User: The target is a Mycobacteriales protein containing a putative pyridoxamine 5'-phosphate oxidase domain.

Target: MTGWEWPLSFAARDFRPYGRGPSVRSVGGVIKFRFLEDDMVDGNVVEAVTVEEAWTLLASRELGRVATSASGEPDIYPVNYFADAGRILFRTAAGTKLSEIAVNPRLAFEADSADDHGGWSVIAKGDARILVTTRDIAAADGLPLRSWVPTLKYDYVEIAVDEISARRFVFGPEPERYPM

Starting minibinder: MTLEEMQARIAELEAAIFAGLAGKNLDLEDFKEHDQVYEDLGDDADEGMRARFLEVMEAVQEYYAEKRRREARQ

The predicted pose of the binder on its target:
Amino acid sequence: MTGWEWPLSFAARDFRPYGRGPSVRSVGGVIKFRFLEDDMVDGNVVEAVTVEEAWTLLASRELGRVATSASGEPDIYPVNYFADAGRILFRTAAGTKLSEIAVNPRLAFEADSADDHGGWSVIAKGDARILVTTRDIAAADGLPLRSWVPTLKYDYVEIAVDEISARRFVFGPEPERYPM
Amino acid sequence: MTLEEMQARIAELEAAIFAGLAGKNLDLEDFKEHDQVYEDLGDDADEGMRARFLEVMEAVQEYYAEKRRREARQ
Repeated sequence: MTGWEWPLSFAARDFRPYGRGPSVRSVGGVIKFRFLEDDMVDGNVVEAVTVEEAWTLLASRELGRVATSASGEPDIYPVNYFADAGRILFRTAAGTKLSEIAVNPRLAFEADSADDHGGWSVIAKGDARILVTTRDIAAADGLPLRSWVPTLKYDYVEIAVDEISARRFVFGPEPERYPM
Repeated sequence: MTLEEMQARIAELEAAIFAGLAGKNLDLEDFKEHDQVYEDLGDDADEGMRARFLEVMEAVQEYYAEKRRREARQ
């Protein structure tokens, strides 16, 4: 695994790692737990995620974040995306984002999902291009991209991914399923 | 093609779009003004204007790709 630190949460700023059920009564406030990293403590908290699995995780969601950097200025914004065959494609409105991409097409992309038991996060990196030909735009128009903000004016950006990694994590210890 | 020739090509394409703004000398190193002009025109663009935006974007991408290649060789 690539050395990610999982987010920490603790109730009322009093950290009690890995407890879920009794923490309400133990800490006397807002329940926040540091996500249990059993493998890190024991050396196996995070299971290896294959490249194939990372792409499957990306394909299961439609909202992510793109990070850009032009002239040393970082920026980050949400995008609706489509992931397939080593690429991530998204729509964006015209404006400053296109110039930043043209200046430095090296983008980072992140998507994640979480529920009560745990979650995952995928980071992908690659070189982006703005789709400019009728053929490329027509192909992108056929993809199942959703628009979360209604607009008639957008451009397509495609990231050719050459670096992808993923992590899985578990939120706190589960209560004993079979109390004796 | 030199970076200067590529810049001249971009300026030519932009001049064809911005007839009323053709007197403006857009600086490719000042991207906020450049993107703002495209953003302002995008709402009023018809199909032909859209195609010209895409020609400009293609030329701009080629310019920065060449600029990056030269910087990487230094």

All structures and binding changes here are computer predictions, not lab measurements. What does Asp44Gly/Arg68Trp do to the binder?

Advisor: The pair is expected to hurt. Binder Arg68, in helix 3, hydrogen-bonds to the backbone of target Ala102 and Val103, while the binder's loop residue Asp44 only grazes target Lys153. The variant cannot be placed reliably, so neither substitution can be singled out.

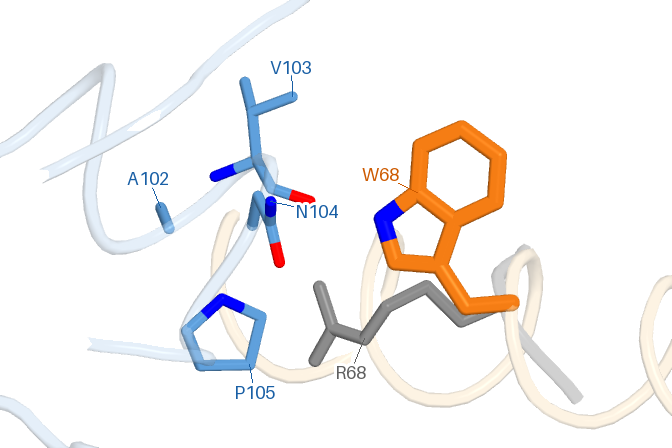
Arg68Trp, overlaid on the earlier pose, is shown with the old side chain gray, the new orange, and target Ala102 through Pro105 blue. Throughout, dashed lines are the polar contacts of just the one model drawn; the description keeps to bonds found in a majority of the models.

User: What about Phe53His?

Advisor: It is computed to be strongly favorable and becomes the best design so far. Phe53, in helix 3, has no steady target contact, whereas histidine packs against target Tyr154 and hydrogen-bonds to it, suggesting that a polar ring suits this spot. The binder also shifts, bringing its Leu28 onto target Val103 and its Glu39 onto target Ala94, while its Asp35 leaves target Ser99.

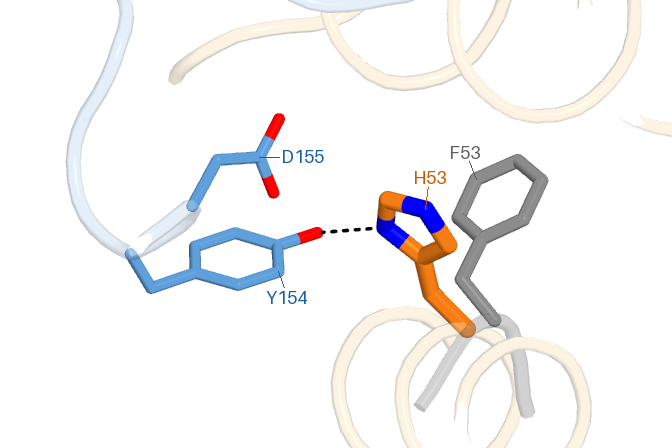
Phe53His is shown with target Tyr154 and Asp155.

User: Keeping His53, what does Met57Leu do?

Advisor: It is predicted to be harmless, with no real gain, so Met57 stays. This helix 3 methionine rests on target Tyr154; leucine only brushes nearby target residues, including Leu98 and Val132. Binder His53 loses Tyr154, but new loop hydrogen bonds to target Leu152 and Lys153 may compensate.

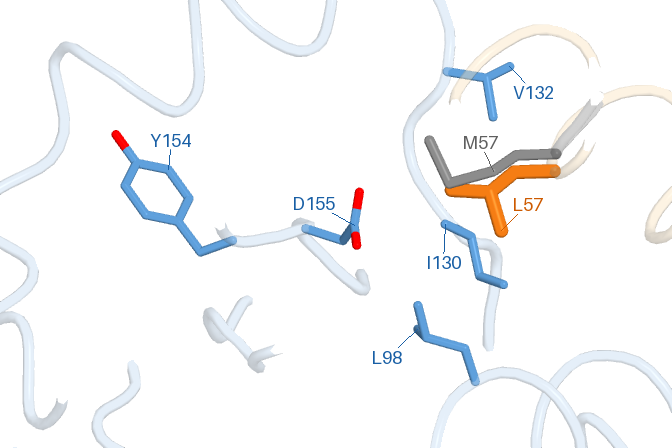
Met57Leu is shown with target Leu98, Ile130, Val132 and Tyr154.

User: And Asp43Asn/Leu54Gln?

Advisor: This variant is much less likely to bind, by the model. Binder Leu54, in helix 3, lies against target Val132, Ile137 and Tyr154; glutamine keeps only Ile137. In the binder's loop, Asn43 trades a faint touch on target Lys153 for packing on Leu152. A polar amide may suit leucine's greasy patch poorly, though the trial does not isolate it.

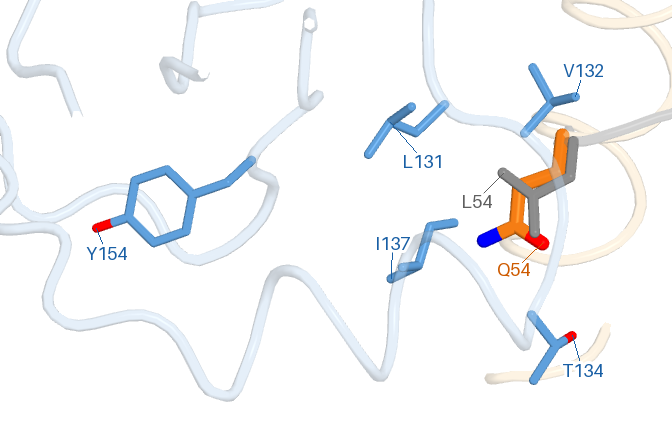
Leu54Gln is shown with target Val132, Ile137 and Tyr154.

User: How does Leu54Ile fare?

Advisor: It is computed to be unfavorable. Isoleucine retains target Val132 and Ile137 but misses Tyr154. Both side chains are hydrophobic and equal in size, so the position of the branch probably matters.

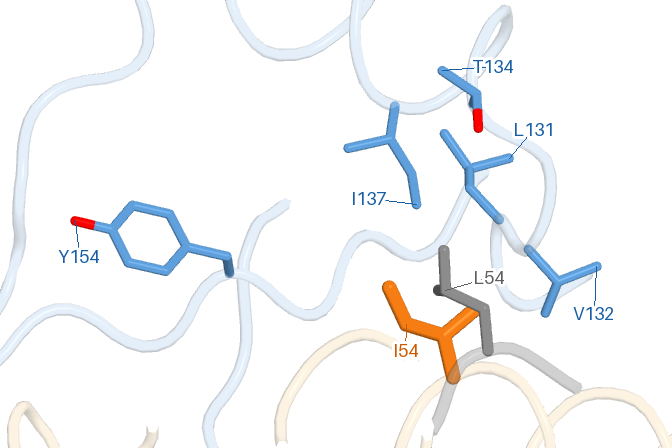
Leu54Ile appears beside target Val132, Ile137 and Tyr154.

User: What happens with Arg50Ile/Glu58Trp?

Advisor: Together they are predicted to be harmful. Both helix 3 positions keep their packing, 50 on target Tyr154 and 58 on target Val132, but binder His53 loses its hydrogen bond to Tyr154. Trading these charges for hydrophobic groups brings no new partners.

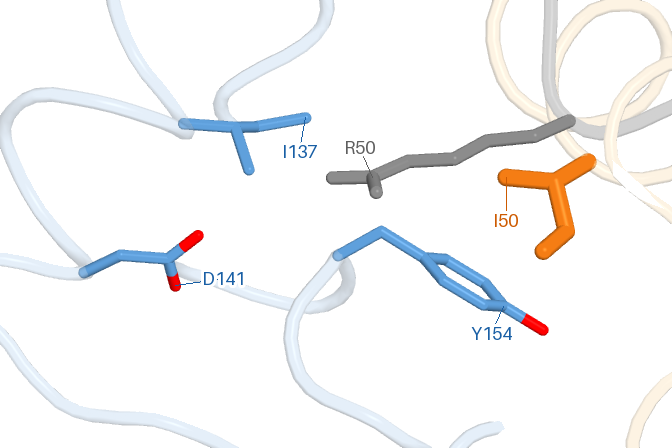
Arg50Ile is shown with target Ile137, Asp141 and Tyr154.

User: And Arg68Val?

Advisor: Expect it to hurt considerably. Arginine hydrogen-bonds to the target backbone at Ala102 and Val103 and leans on Pro105. With valine, no dependable binding arrangement emerges, plausibly because its short side chain cannot donate those bonds.

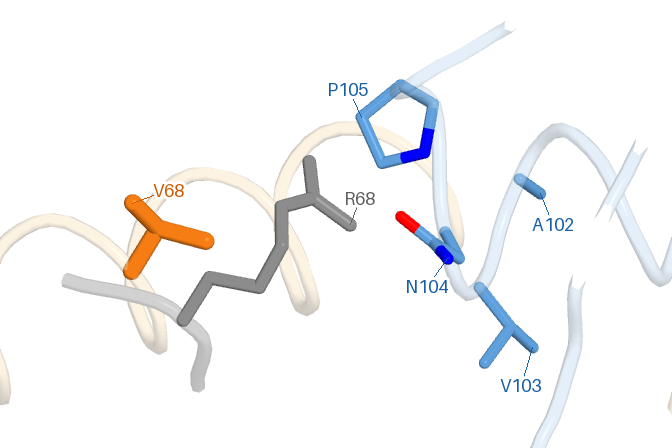
Arg68Val is shown with target Ala102 through Pro105.

User: What about Arg68Glu?

Advisor: The model makes binding far less likely, and the binder's placement is again uncertain. Backbone carbonyls at the end of a target helix generally welcome a positive hydrogen-bond donor. Glutamate, like valine, is not one, which may explain both results.

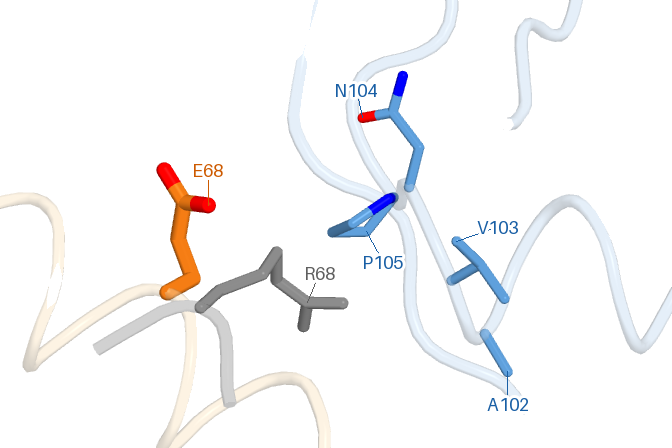
Arg68Glu appears beside target Ala102 through Pro105.

User: What does Lys32Asn/Gln36Met do?

Advisor: This helix 2 pair is computed to be very unfavorable. Binder Lys32 lies along target Gly95, Thr96 and Ser99, and binder Gln36 skims target Ala94; neither replacement holds a steady contact. The binder shifts, losing packing on target Ala94, Ser99 and Val103, perhaps because lysine's reach helps seat the helix.

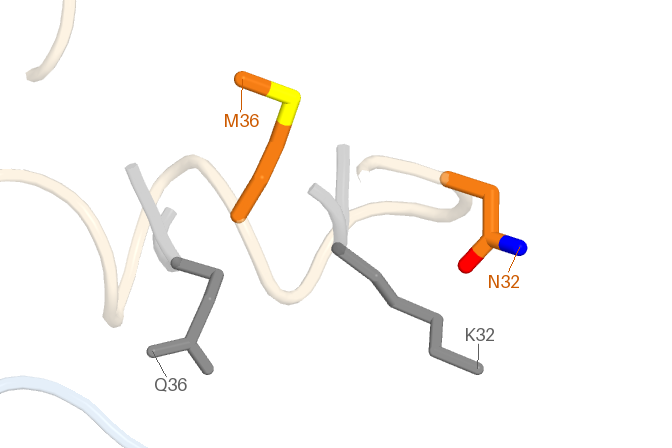
Lys32Asn/Gln36Met is shown with the old binder overlaid on the new pose and no target residue near enough to draw.

User: And His53Phe/Leu54Met?

Advisor: That is predicted to be very harmful. Phe53 gives up histidine's hold on target Tyr154, Met54 keeps only target Val132 among leucine's partners, and the pose moves. This fits the earlier preference for histidine, though methionine's share is unclear.

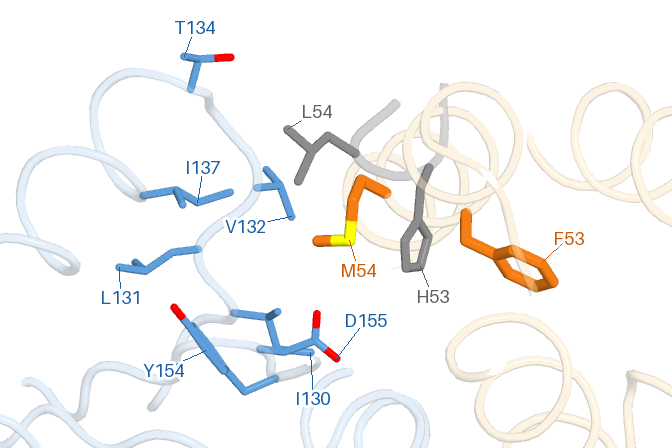
His53Phe/Leu54Met is shown with target Val132, Ile137, Tyr154 and Asp155.

User: How about Lys32Tyr?

Advisor: Tyrosine is expected to hurt. It keeps target Ser99 but loses Gly95 and Thr96. Binder Phe31 gains target Ala102 and Val103, yet binder His53 no longer hydrogen-bonds to target Tyr154. A rigid ring may follow this surface less well than flexible lysine.

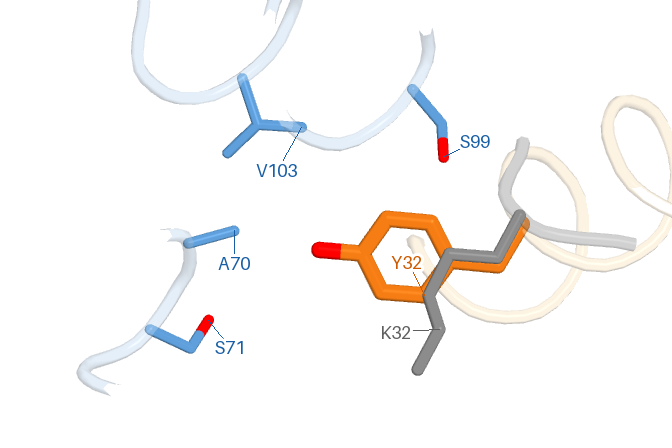
Lys32Tyr is shown near target Ala70, Ser71, Ser99 and Val103, with the old binder overlaid on the new pose.

User: What comes of Lys32Arg/Arg68Gly?

Advisor: Binding becomes much less likely, by the model. Arg32 keeps lysine's charge but only grazes target Ala70, Ser71 and Ser99, while Gly68 loses arginine's backbone bonds. The pose shifts, and binder His53 leaves target Tyr154. Either substitution could contribute.

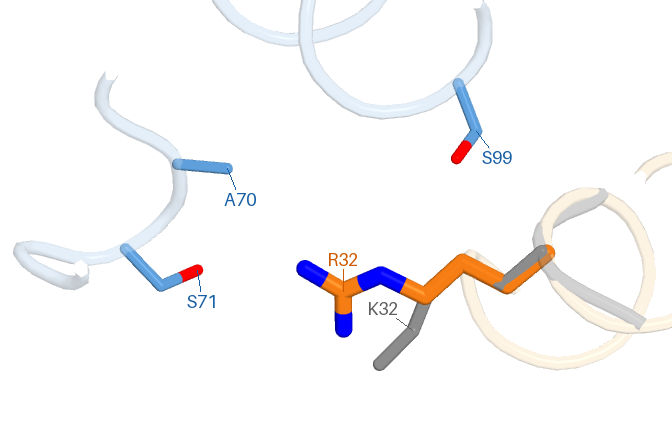
Lys32Arg is shown near target Ala70, Ser71 and Ser99, with the old binder overlaid on the new pose.

User: And Leu54His/Gln61Asp?

Advisor: The computed effect is strongly unfavorable. Binder Gln61, in helix 3, packs against target Ile130 and hydrogen-bonds to its backbone. Aspartate is shorter and charged, while histidine brings polarity to Leu54's hydrophobic site. Both could be poor fits, but the variant has no trustworthy pose to inspect.

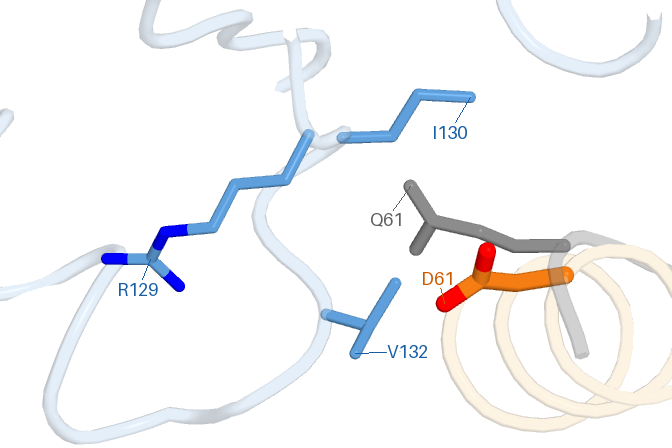
Gln61Asp, overlaid on the earlier pose, is shown with target Arg129, Ile130 and Val132.

User: What about Asp43Glu/Gln61Met?

Advisor: This combination is expected to hurt badly. Glu43, like aspartate, hardly reaches the target. Met61 packs against target Ala102 and Ile130 but lacks glutamine's backbone hydrogen bond, and binder Leu54 slips off target Tyr154. Extra packing may not replace that bond, although the substitutions are not separated here.

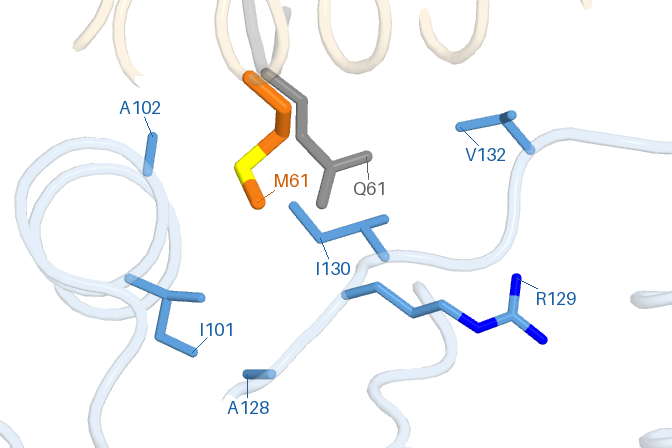
Gln61Met is shown with target Ala102, Arg129, Ile130 and Val132.

User: How does Gln7Ile/Asp35Leu fare?

Advisor: It is predicted to be helpful, and both substitutions join the best design so far. Binder Asp35, in helix 2, touches target Ala94 and hydrogen-bonds to Gly95's backbone, but sits near the negative target Asp155. Leucine removes that like-charge pairing and packs against target Gly95, Leu98 and Ser99. Binder His53 switches from target Tyr154 to Asp155, and binder Arg50 bonds to Tyr154's backbone. Position 7, in helix 1, has no steady target contact either way, so Leu35 is the likelier cause, though no trial isolates it.

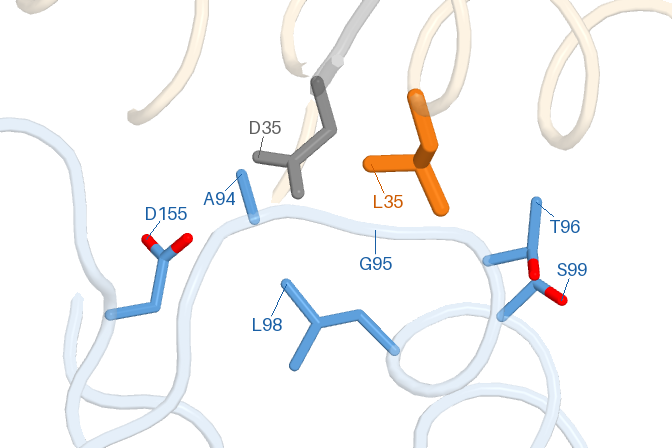
Asp35Leu is shown with target Gly95, Leu98, Ser99 and Asp155.

User: Which design is best overall, and what does this target want?

Advisor: The Gln7Ile/Asp35Leu/Phe53His design ranks highest, with a confidently modelled interface and a far better predicted chance of binding than the start: MTLEEMIARIAELEAAIFAGLAGKNLDLEDFKEHLQVYEDLGDDADEGMRARHLEVMEAVQEYYAEKRRREARQ

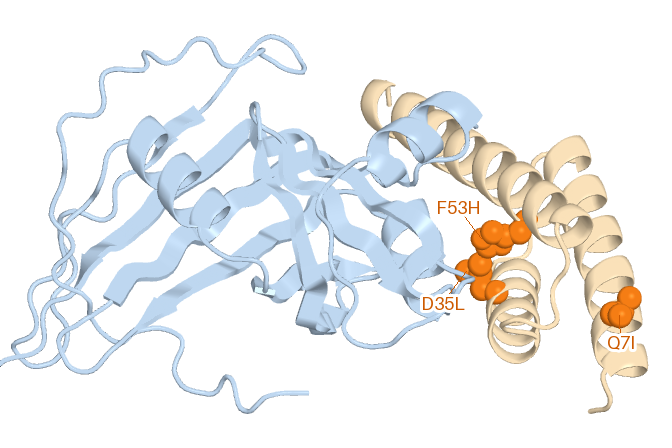
The final complex shows the target in pale blue, the binder in pale orange, and side chains differing from the start as orange spheres.

The predictions favor long hydrogen-bonding side chains on helix 3 that reach the target's backbone: binder Arg68 to Ala102 and Val103 and, less directly tested, binder Gln61 to Ile130 and binder Arg50 to Tyr154. Arg50 also forms a salt bridge with target Asp155. They favor histidine at binder position 53, beside target Tyr154 and Asp155, and leucine at 54, against target Ile137. Binder Met57 and Tyr64 cover further hydrophobic surface, with leucine tolerated at 57.

On helix 2, they favor lysine at 32 and probably leucine at 35, which joins binder Leu28 and Phe31 along the target stretch from Gly95 to Val103. They disfavor replacing binder Arg68, Leu54 or Lys32 with the alternatives tried, restoring Phe53 and, more tentatively, placing a negative charge near target Asp155.